Binder edits against an AcrR family regulator

The target is an AcrR family transcriptional regulator from the Terrabacteria group.

Target sequence: MTDRPAPAVEAPDESARSTRLPREERRRQLLGCARAVFAAEGYAGASMDQIAERAEVSKPVLYQHFPGKHELFLELLDAEVADLQERLGAAMDARRGRDNRERVRATVAAFFEYMGAPERTHRLVFDSGADQDPEVRSRSEAVHRLLSSEITRTISADTSVGEAEAEVLSRGLVGLLLGAARHWADRLDVQARPPAAEMARTVDALVWRGLATLPTDEDAL

Starting minibinder sequence: SARAERLWNAMSDEEQEGFVIAYQHFKAKIAQGADPQSDDFADLRSFLADFSDDDMDRYARQL

Co-folded model of the target and the binder:
């Protein structure tokens, strides 16, 4: 009793290539189910039992594709980080050659659009509960570095603040951005909260007014 | 054991393959220094509770 009787096999069939498509489709289904479970339960609250149940497969079938919870989570986390980096990079690249204000605004807007996605998969990156795991932390830190480096570049170009201070300030501003976005995405009712574009505009204005108070070369003595 | 044999024979071919893959991955991780009592392996430890290493090594050779 196999899930794939070979001899039959021929079967109308069938090249070796055609038998591999169902495996990839199954794997994609399992990743989708796992993503939903991790987003709802966090890393520690999720189990391979829950994922198998949601996917309507037995646990051994799930293990055939993913040998453990940690490996499955890291694969999802890598996909989320790559998606977010692509979104932020595209927003920054669309504004290449524009002033720094436009790039910051575009980046903040792209970030809120990502955080507002209905699947709430941003929680894998920012609210997994697995921050003590160095492999998890290094991946979320890559996103923090991308955001803070853009702001650091802006502070360094537009003010006379030293590089070390600019790095501290940019990390603080990323913290502000993350704190606002997480509360907006996770604590407010989707039907009652401001739309992503409106929140992005307001938070961007707050960040920019703070940056505008920093000294410039014209202020230097 | 008799219980391990019954559980194994109740699995489909696909399930038997997945079970052995998970076991071999677990042993490889431990050989690399992972904590066998980590929460990451809790579901798998539960699954393997009725199987000895000898059982699993034997079943892996059948595949």

Every structure here is modelled, and every verdict on binding is predicted from those models rather than measured.

Would changing binder Gly18 to Tyr make a stronger or weaker candidate? The glycine, in helix 2, just grazes target Pro60, Tyr63 and Gln64. Weaker, the prediction says, so the start remains the working design. The candidate has no reliable placement on the target, perhaps because a ring cannot fit where the helix comes so close.

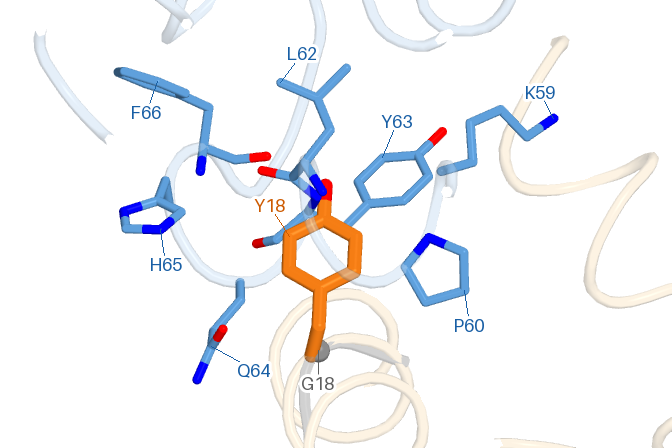
Gly18 to Tyr, overlaid on the earlier pose near target Pro60, Tyr63 and Gln64, with the old residue gray, the new orange and the target's residues blue. In every panel, a dashed line is a polar contact in that particular model; a bond that most other predictions lack is treated as absent in the text.

How would Gly18 to Thr with Phe47 to Leu change the interaction? Near the glycine's light contacts, binder Phe47 in helix 3 rests against target Lys59, Pro60 and Tyr63. The pair is predicted to weaken it. No clear binding arrangement emerges. Threonine's branch may crowd position 18, but the two effects cannot be separated.

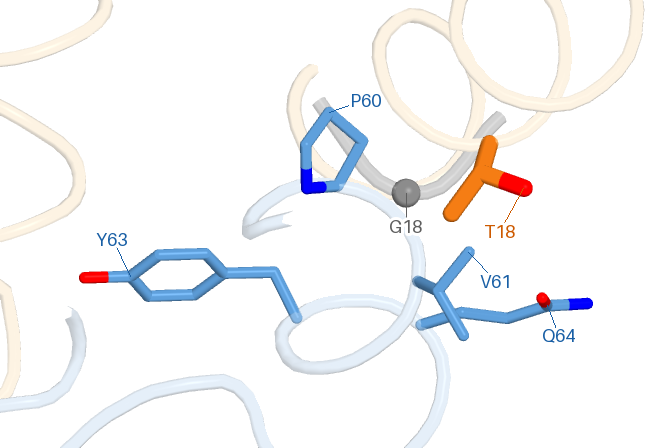
Gly18 to Thr beside target Pro60, Val61, Tyr63 and Gln64.

Is the effect of Glu14 to Leu with His25 to Phe on affinity positive, negative or null? In helix 2, the glutamate forms a salt bridge with target Arg26 and touches Val61; the histidine meets target Pro67 and hydrogen-bonds to Glu71. Positive, as modelled, and this becomes the working design. Leu14 only brushes target Gln64, Phe25 lies against target Pro67, Gly68 and Glu71, and binder Ile21 now reaches that proline too. Nonpolar packing around the proline may outweigh the lost polar bonds, though neither edit is tested alone.

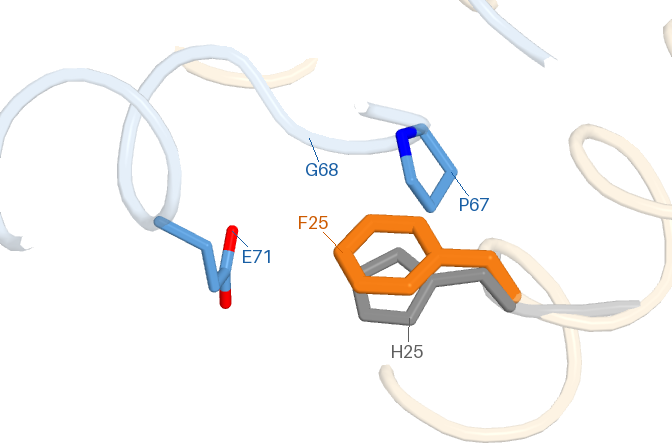
His25 to Phe beside target Pro67, Gly68 and Glu71.

Would Glu17 to Ser with Phe47 to Trp give a stronger or weaker candidate? The glutamate, in helix 2, hydrogen-bonds to target Gln64, and the phenylalanine covers target Lys59, Pro60 and Tyr63. Far weaker, by prediction, with no dependable pose. Serine may be too short for the bond, or tryptophan too bulky for the patch.

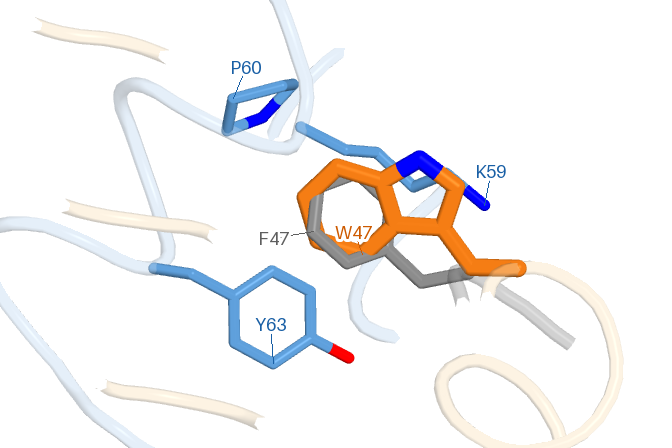
Phe47 to Trp near target Lys59, Pro60 and Tyr63.

How would Asp43 to Glu with Leu44 to Ala alter binding? In helix 3, the aspartate touches target Ser47 and hydrogen-bonds to the backbone of Met48, close to the like-charged Asp49; the leucine leans on target Tyr63. They are expected to weaken it greatly. The model cannot place this candidate firmly. A longer acid might miss the backbone bond, while alanine offers less packing surface.

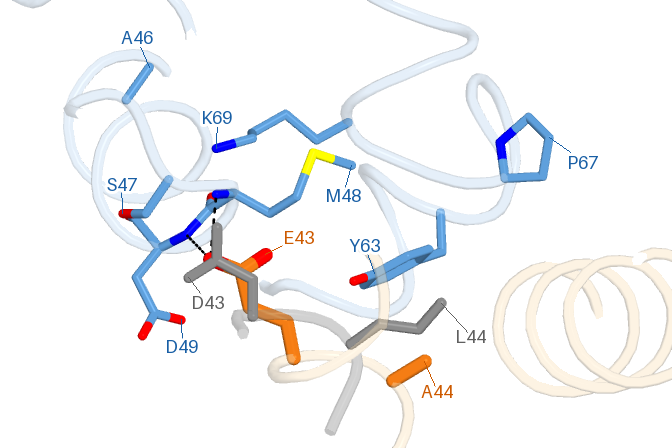
Asp43 to Glu and Leu44 to Ala near target Met48, Asp49 and Tyr63.

Is Leu44 to Ala alone, shortening the side chain against target Tyr63, positive, negative or null for affinity? Strongly negative in the prediction. The pose is again uncertain, which suggests that in this working design the leucine supports either the tyrosine contact or the binder's own helix packing.

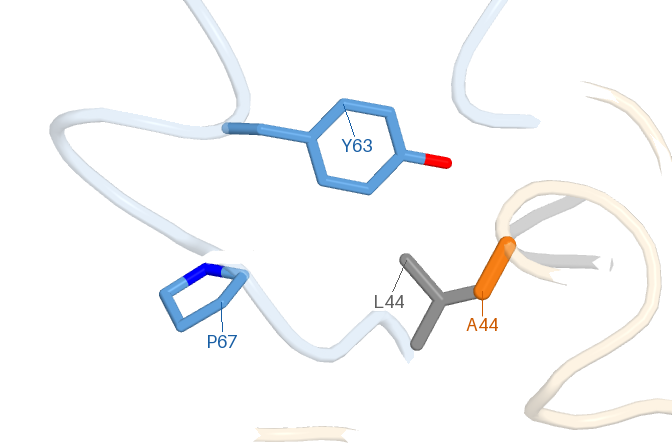
Leu44 to Ala, overlaid on the earlier pose beside target Tyr63 and Pro67.

Would Phe25 to Arg with Leu44 to Trp bind more strongly or more weakly? The phenylalanine contacts target Pro67, Gly68 and Glu71, and the leucine target Tyr63. Far more weakly, the model predicts, and it finds no convincing fit. Arginine could in principle pair with the target's glutamate, but losing a flat ring or crowding position 44 may cost more.

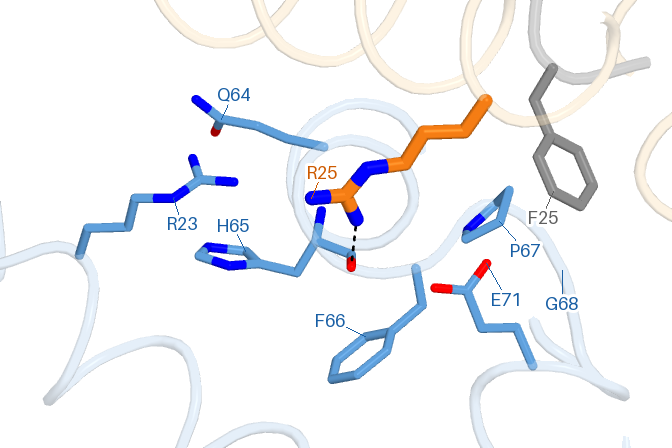
Phe25 to Arg near target Pro67, Gly68 and Glu71.

How would Phe47 to Leu alone, replacing the ring against target Lys59, Pro60 and Tyr63, change the interaction? It is predicted to weaken it sharply. No trustworthy contacts can be read. With the surrounding binder residues as they stand, the smaller side chain may fill this patch poorly.

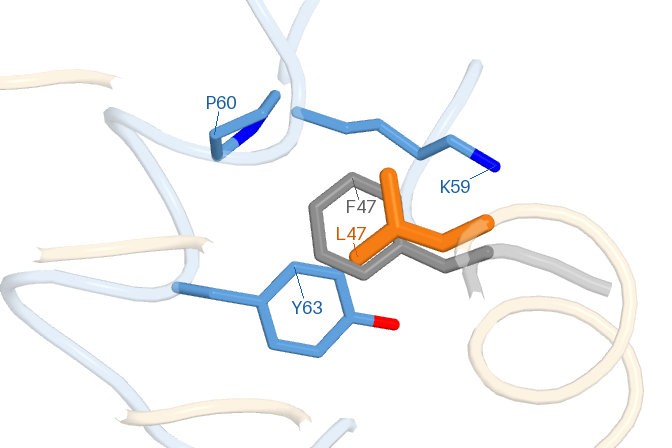
Phe47 to Leu beside target Lys59, Pro60 and Tyr63.

Is the effect of Glu17 to Arg with Phe25 to Asp positive, negative or null? The first residue bonds to target Gln64, and the second covers target Pro67, Gly68 and Glu71. Heavily negative, as computed, with the placement left unresolved. Aspartate would put a negative charge near the target's glutamate, a plausible penalty, though arginine may contribute.

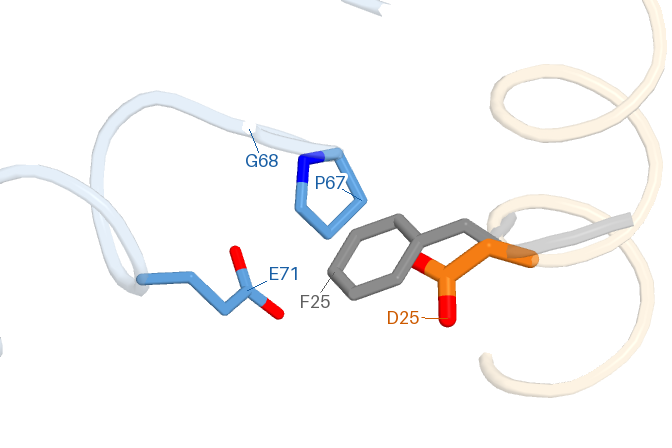
Phe25 to Asp near target Pro67, Gly68 and Glu71.

Would Ala22 to Gly, removing a helix 2 methyl group that touches target Tyr63, make a stronger or weaker candidate? Much weaker, according to the model, which settles on no firm pose. Glycine probably both leaves a gap at the tyrosine and loosens the helix.

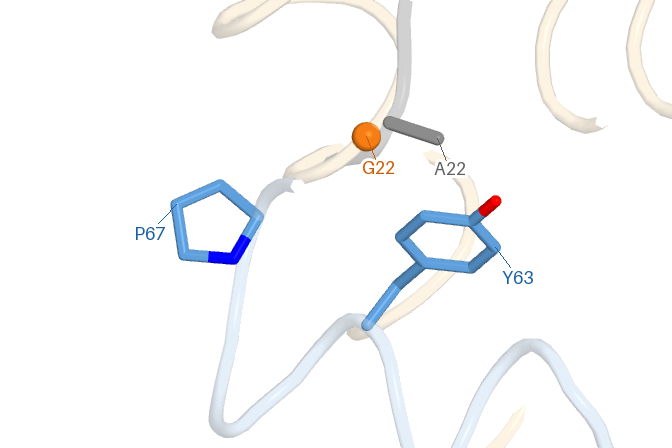
Ala22 to Gly beside target Tyr63 and Pro67.

How would Glu15 to Gly, Lys29 to Ala and Asp43 to Val change binding? In helix 2, the glutamate touches target Pro60 and the lysine forms a salt bridge with target Glu71; the aspartate bonds to the backbone of target Met48. They are predicted to weaken it severely. No reliable complex results. Valine's side chain cannot hydrogen-bond and alanine cannot form a salt bridge, but any of the three edits could be responsible.

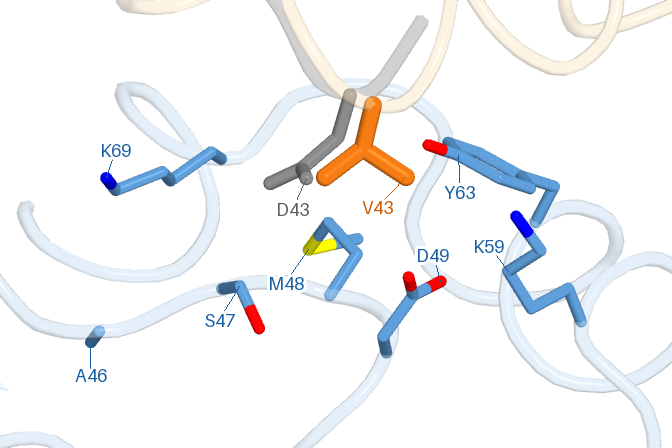
Asp43 to Val, overlaid on the earlier pose near target Ser47, Met48 and Asp49.

Is Asp39 to Pro, at a helix 3 position with no steady target contact, positive, negative or null for affinity? Positive, by prediction, and the edit joins the working design. Proline makes no steady contact either, so contacts do not explain the gain. Its rigid backbone might help position the nearby interface residues.

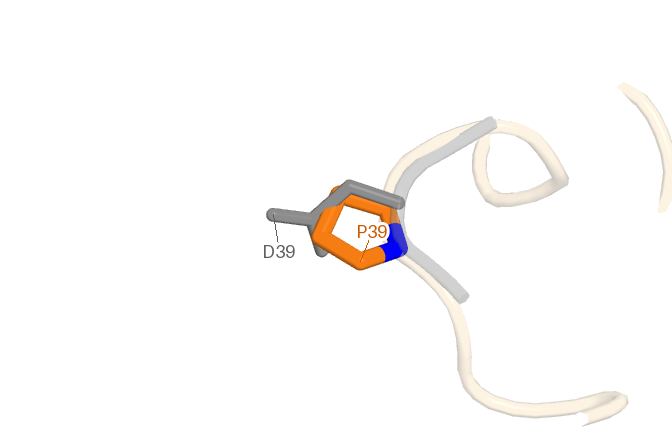
Asp39 to Pro, with no target residue close enough to draw.

Would Phe19 to Met, in helix 2 against target Pro60, give a stronger or weaker candidate? Neither; predicted binding is about equal, and the edit is not kept. Methionine only skims the proline, suggesting that the aromatic ring adds little here.

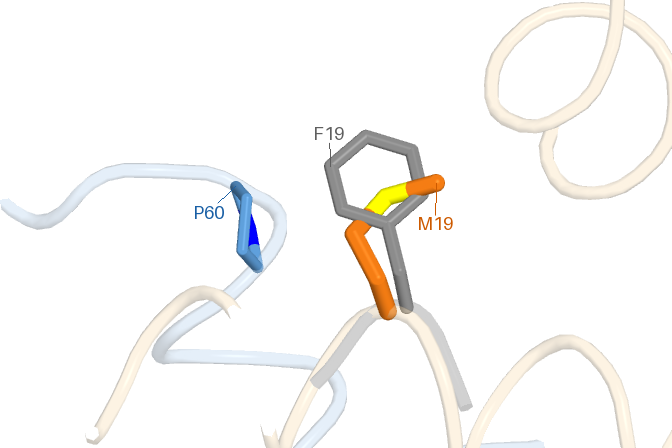
Phe19 to Met beside target Pro60.

How would Asp40 to Asn, Asp43 to Tyr and Phe47 to Ala affect the interaction? These helix 3 residues respectively hydrogen-bond to target Tyr43, bond to the backbone of target Met48, and cover target Lys59, Pro60 and Tyr63. A large weakening is predicted, without a credible pose. Disturbing two polar contacts while removing a ring may take too much from one helix.

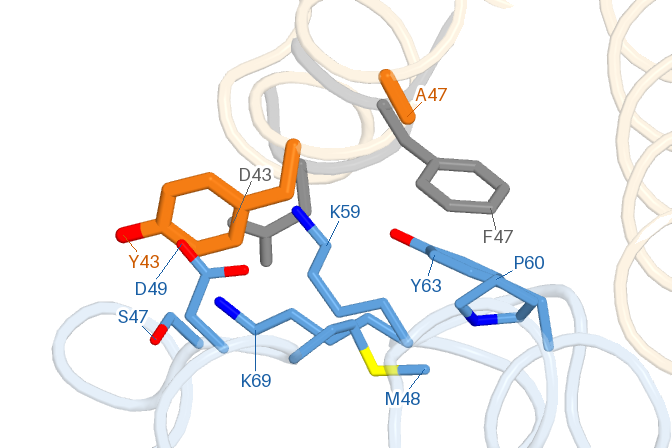
Asp43 to Tyr and Phe47 to Ala, overlaid on the earlier pose near target Met48, Lys59, Pro60 and Tyr63.

Is the combined effect of Gly18 to Phe, Ala22 to Trp and Phe25 to Met positive, negative or null? The two small residues face target Tyr63, and the phenylalanine lies over target Pro67. Strongly negative, as modelled. The binder's position is uncertain; large rings at 18 and 22 may hold helix 2 away from the target.

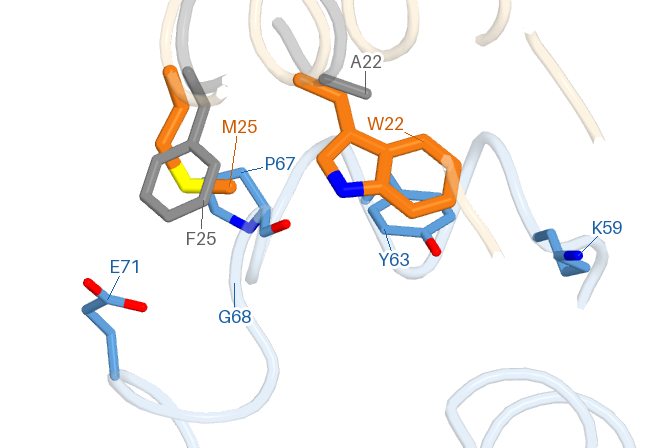
Phe25 to Met and Ala22 to Trp, overlaid on the earlier pose near target Tyr63, Pro67 and Glu71.

Would Asp40 to Tyr with Phe47 to Val be stronger or weaker? The aspartate bonds to target Tyr43, and the phenylalanine meets target Lys59, Pro60 and Tyr63. Far weaker is the prediction, with no secure placement. Tyrosine may disrupt a compact polar contact, and valine may lack the reach needed at 47.

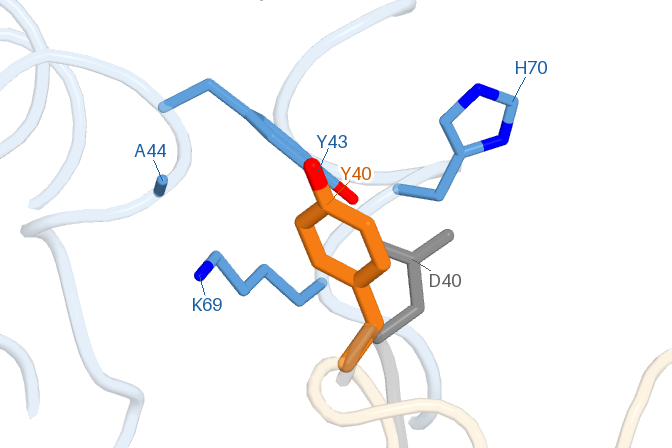
Asp40 to Tyr, overlaid on the earlier pose near target Tyr43, Lys69 and His70.

How would Phe19 to Met, Leu44 to Ala and Phe47 to Leu together change the interaction? The first residue touches target Pro60, the second target Tyr63, and the third both of those and Lys59. They are predicted to strengthen it, and all three enter the working design. Met19 and Leu47 keep their positions' contacts, and the backbone of Ala44 hydrogen-bonds to target Tyr63. Binder Asp43 gains a salt bridge and a backbone hydrogen bond with target Lys59, while Phe25 loses touch with target Gly68. Singly, these edits are predicted to be neutral or very damaging. Shrinking the side chains together may let the helices settle differently, although Pro39, absent from the single tests at 44 and 47, could also matter.

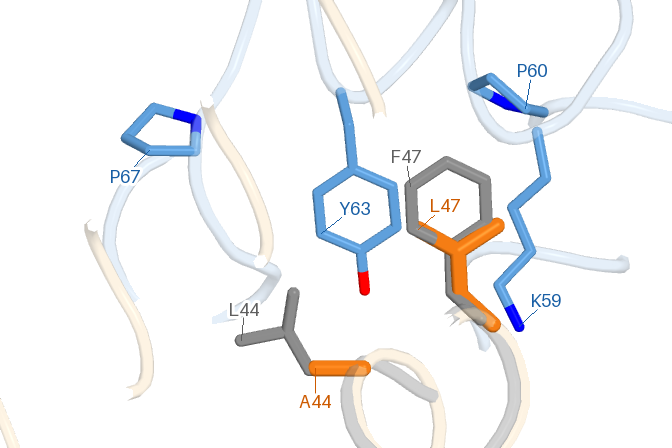
Phe47 to Leu and Leu44 to Ala near target Lys59, Pro60, Tyr63 and Pro67.

Is the effect of Asp13 to Pro with Glu17 to Gln positive, negative or null? In helix 2, the aspartate has no steady target contact, while the glutamate touches target Pro7 and bonds to Gln64. About null, as computed, so the working design stands. Gln17 loses the proline contact but keeps the hydrogen bond, which apparently needs no charge.

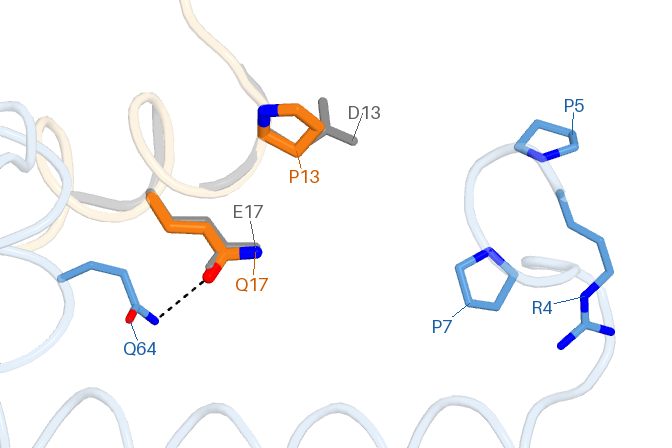
Glu17 to Gln and Asp13 to Pro near target Arg4, Pro5, Pro7 and Gln64.

The best design overall carries Leu14, Met19, Phe25, Pro39, Ala44 and Leu47, and is predicted to bind far better than the start, with a confidently modelled interface.

Final sequence: SARAERLWNAMSDLEQEGMVIAYQFFKAKIAQGADPQSPDFADARSLLADFSDDDMDRYARQL

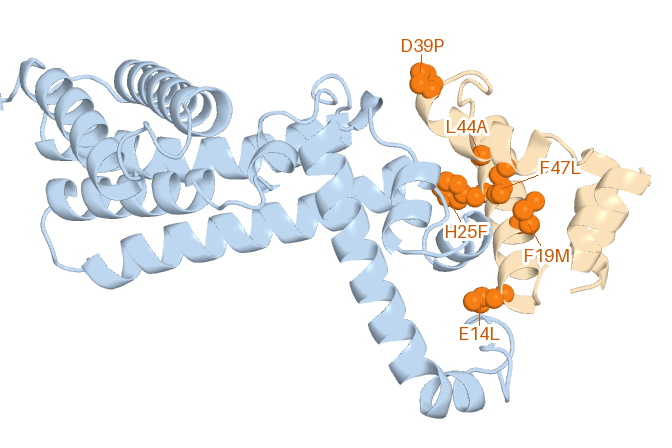
The final complex, with the target pale blue, the binder pale orange and side chains that differ from the start as orange spheres.

What does this target want from a binder? The predictions favor close, largely nonpolar packing over target Pro60, Tyr63 and Pro67. On binder helix 2, that means small residues at Gly18 and Ala22, and hydrophobic ones at Met19, Ile21 and Phe25. On helix 3, they favor Ala44 and Leu47 as a set with Met19, in a design carrying Pro39.

Around that patch, they favor hydrogen-bonding side chains: Glu15 for target Ser58, Glu or Gln at 17 for target Gln64, Asp40 for target Tyr43, and Asp43 for the target's Met48 backbone and Lys59. They argue against bulk at 18, glycine at 22 and shrinking 44 or 47 in isolation. Charge at 25 and replacements for the aspartates at 40 and 43 also look unfavorable, though that evidence comes only from combined edits.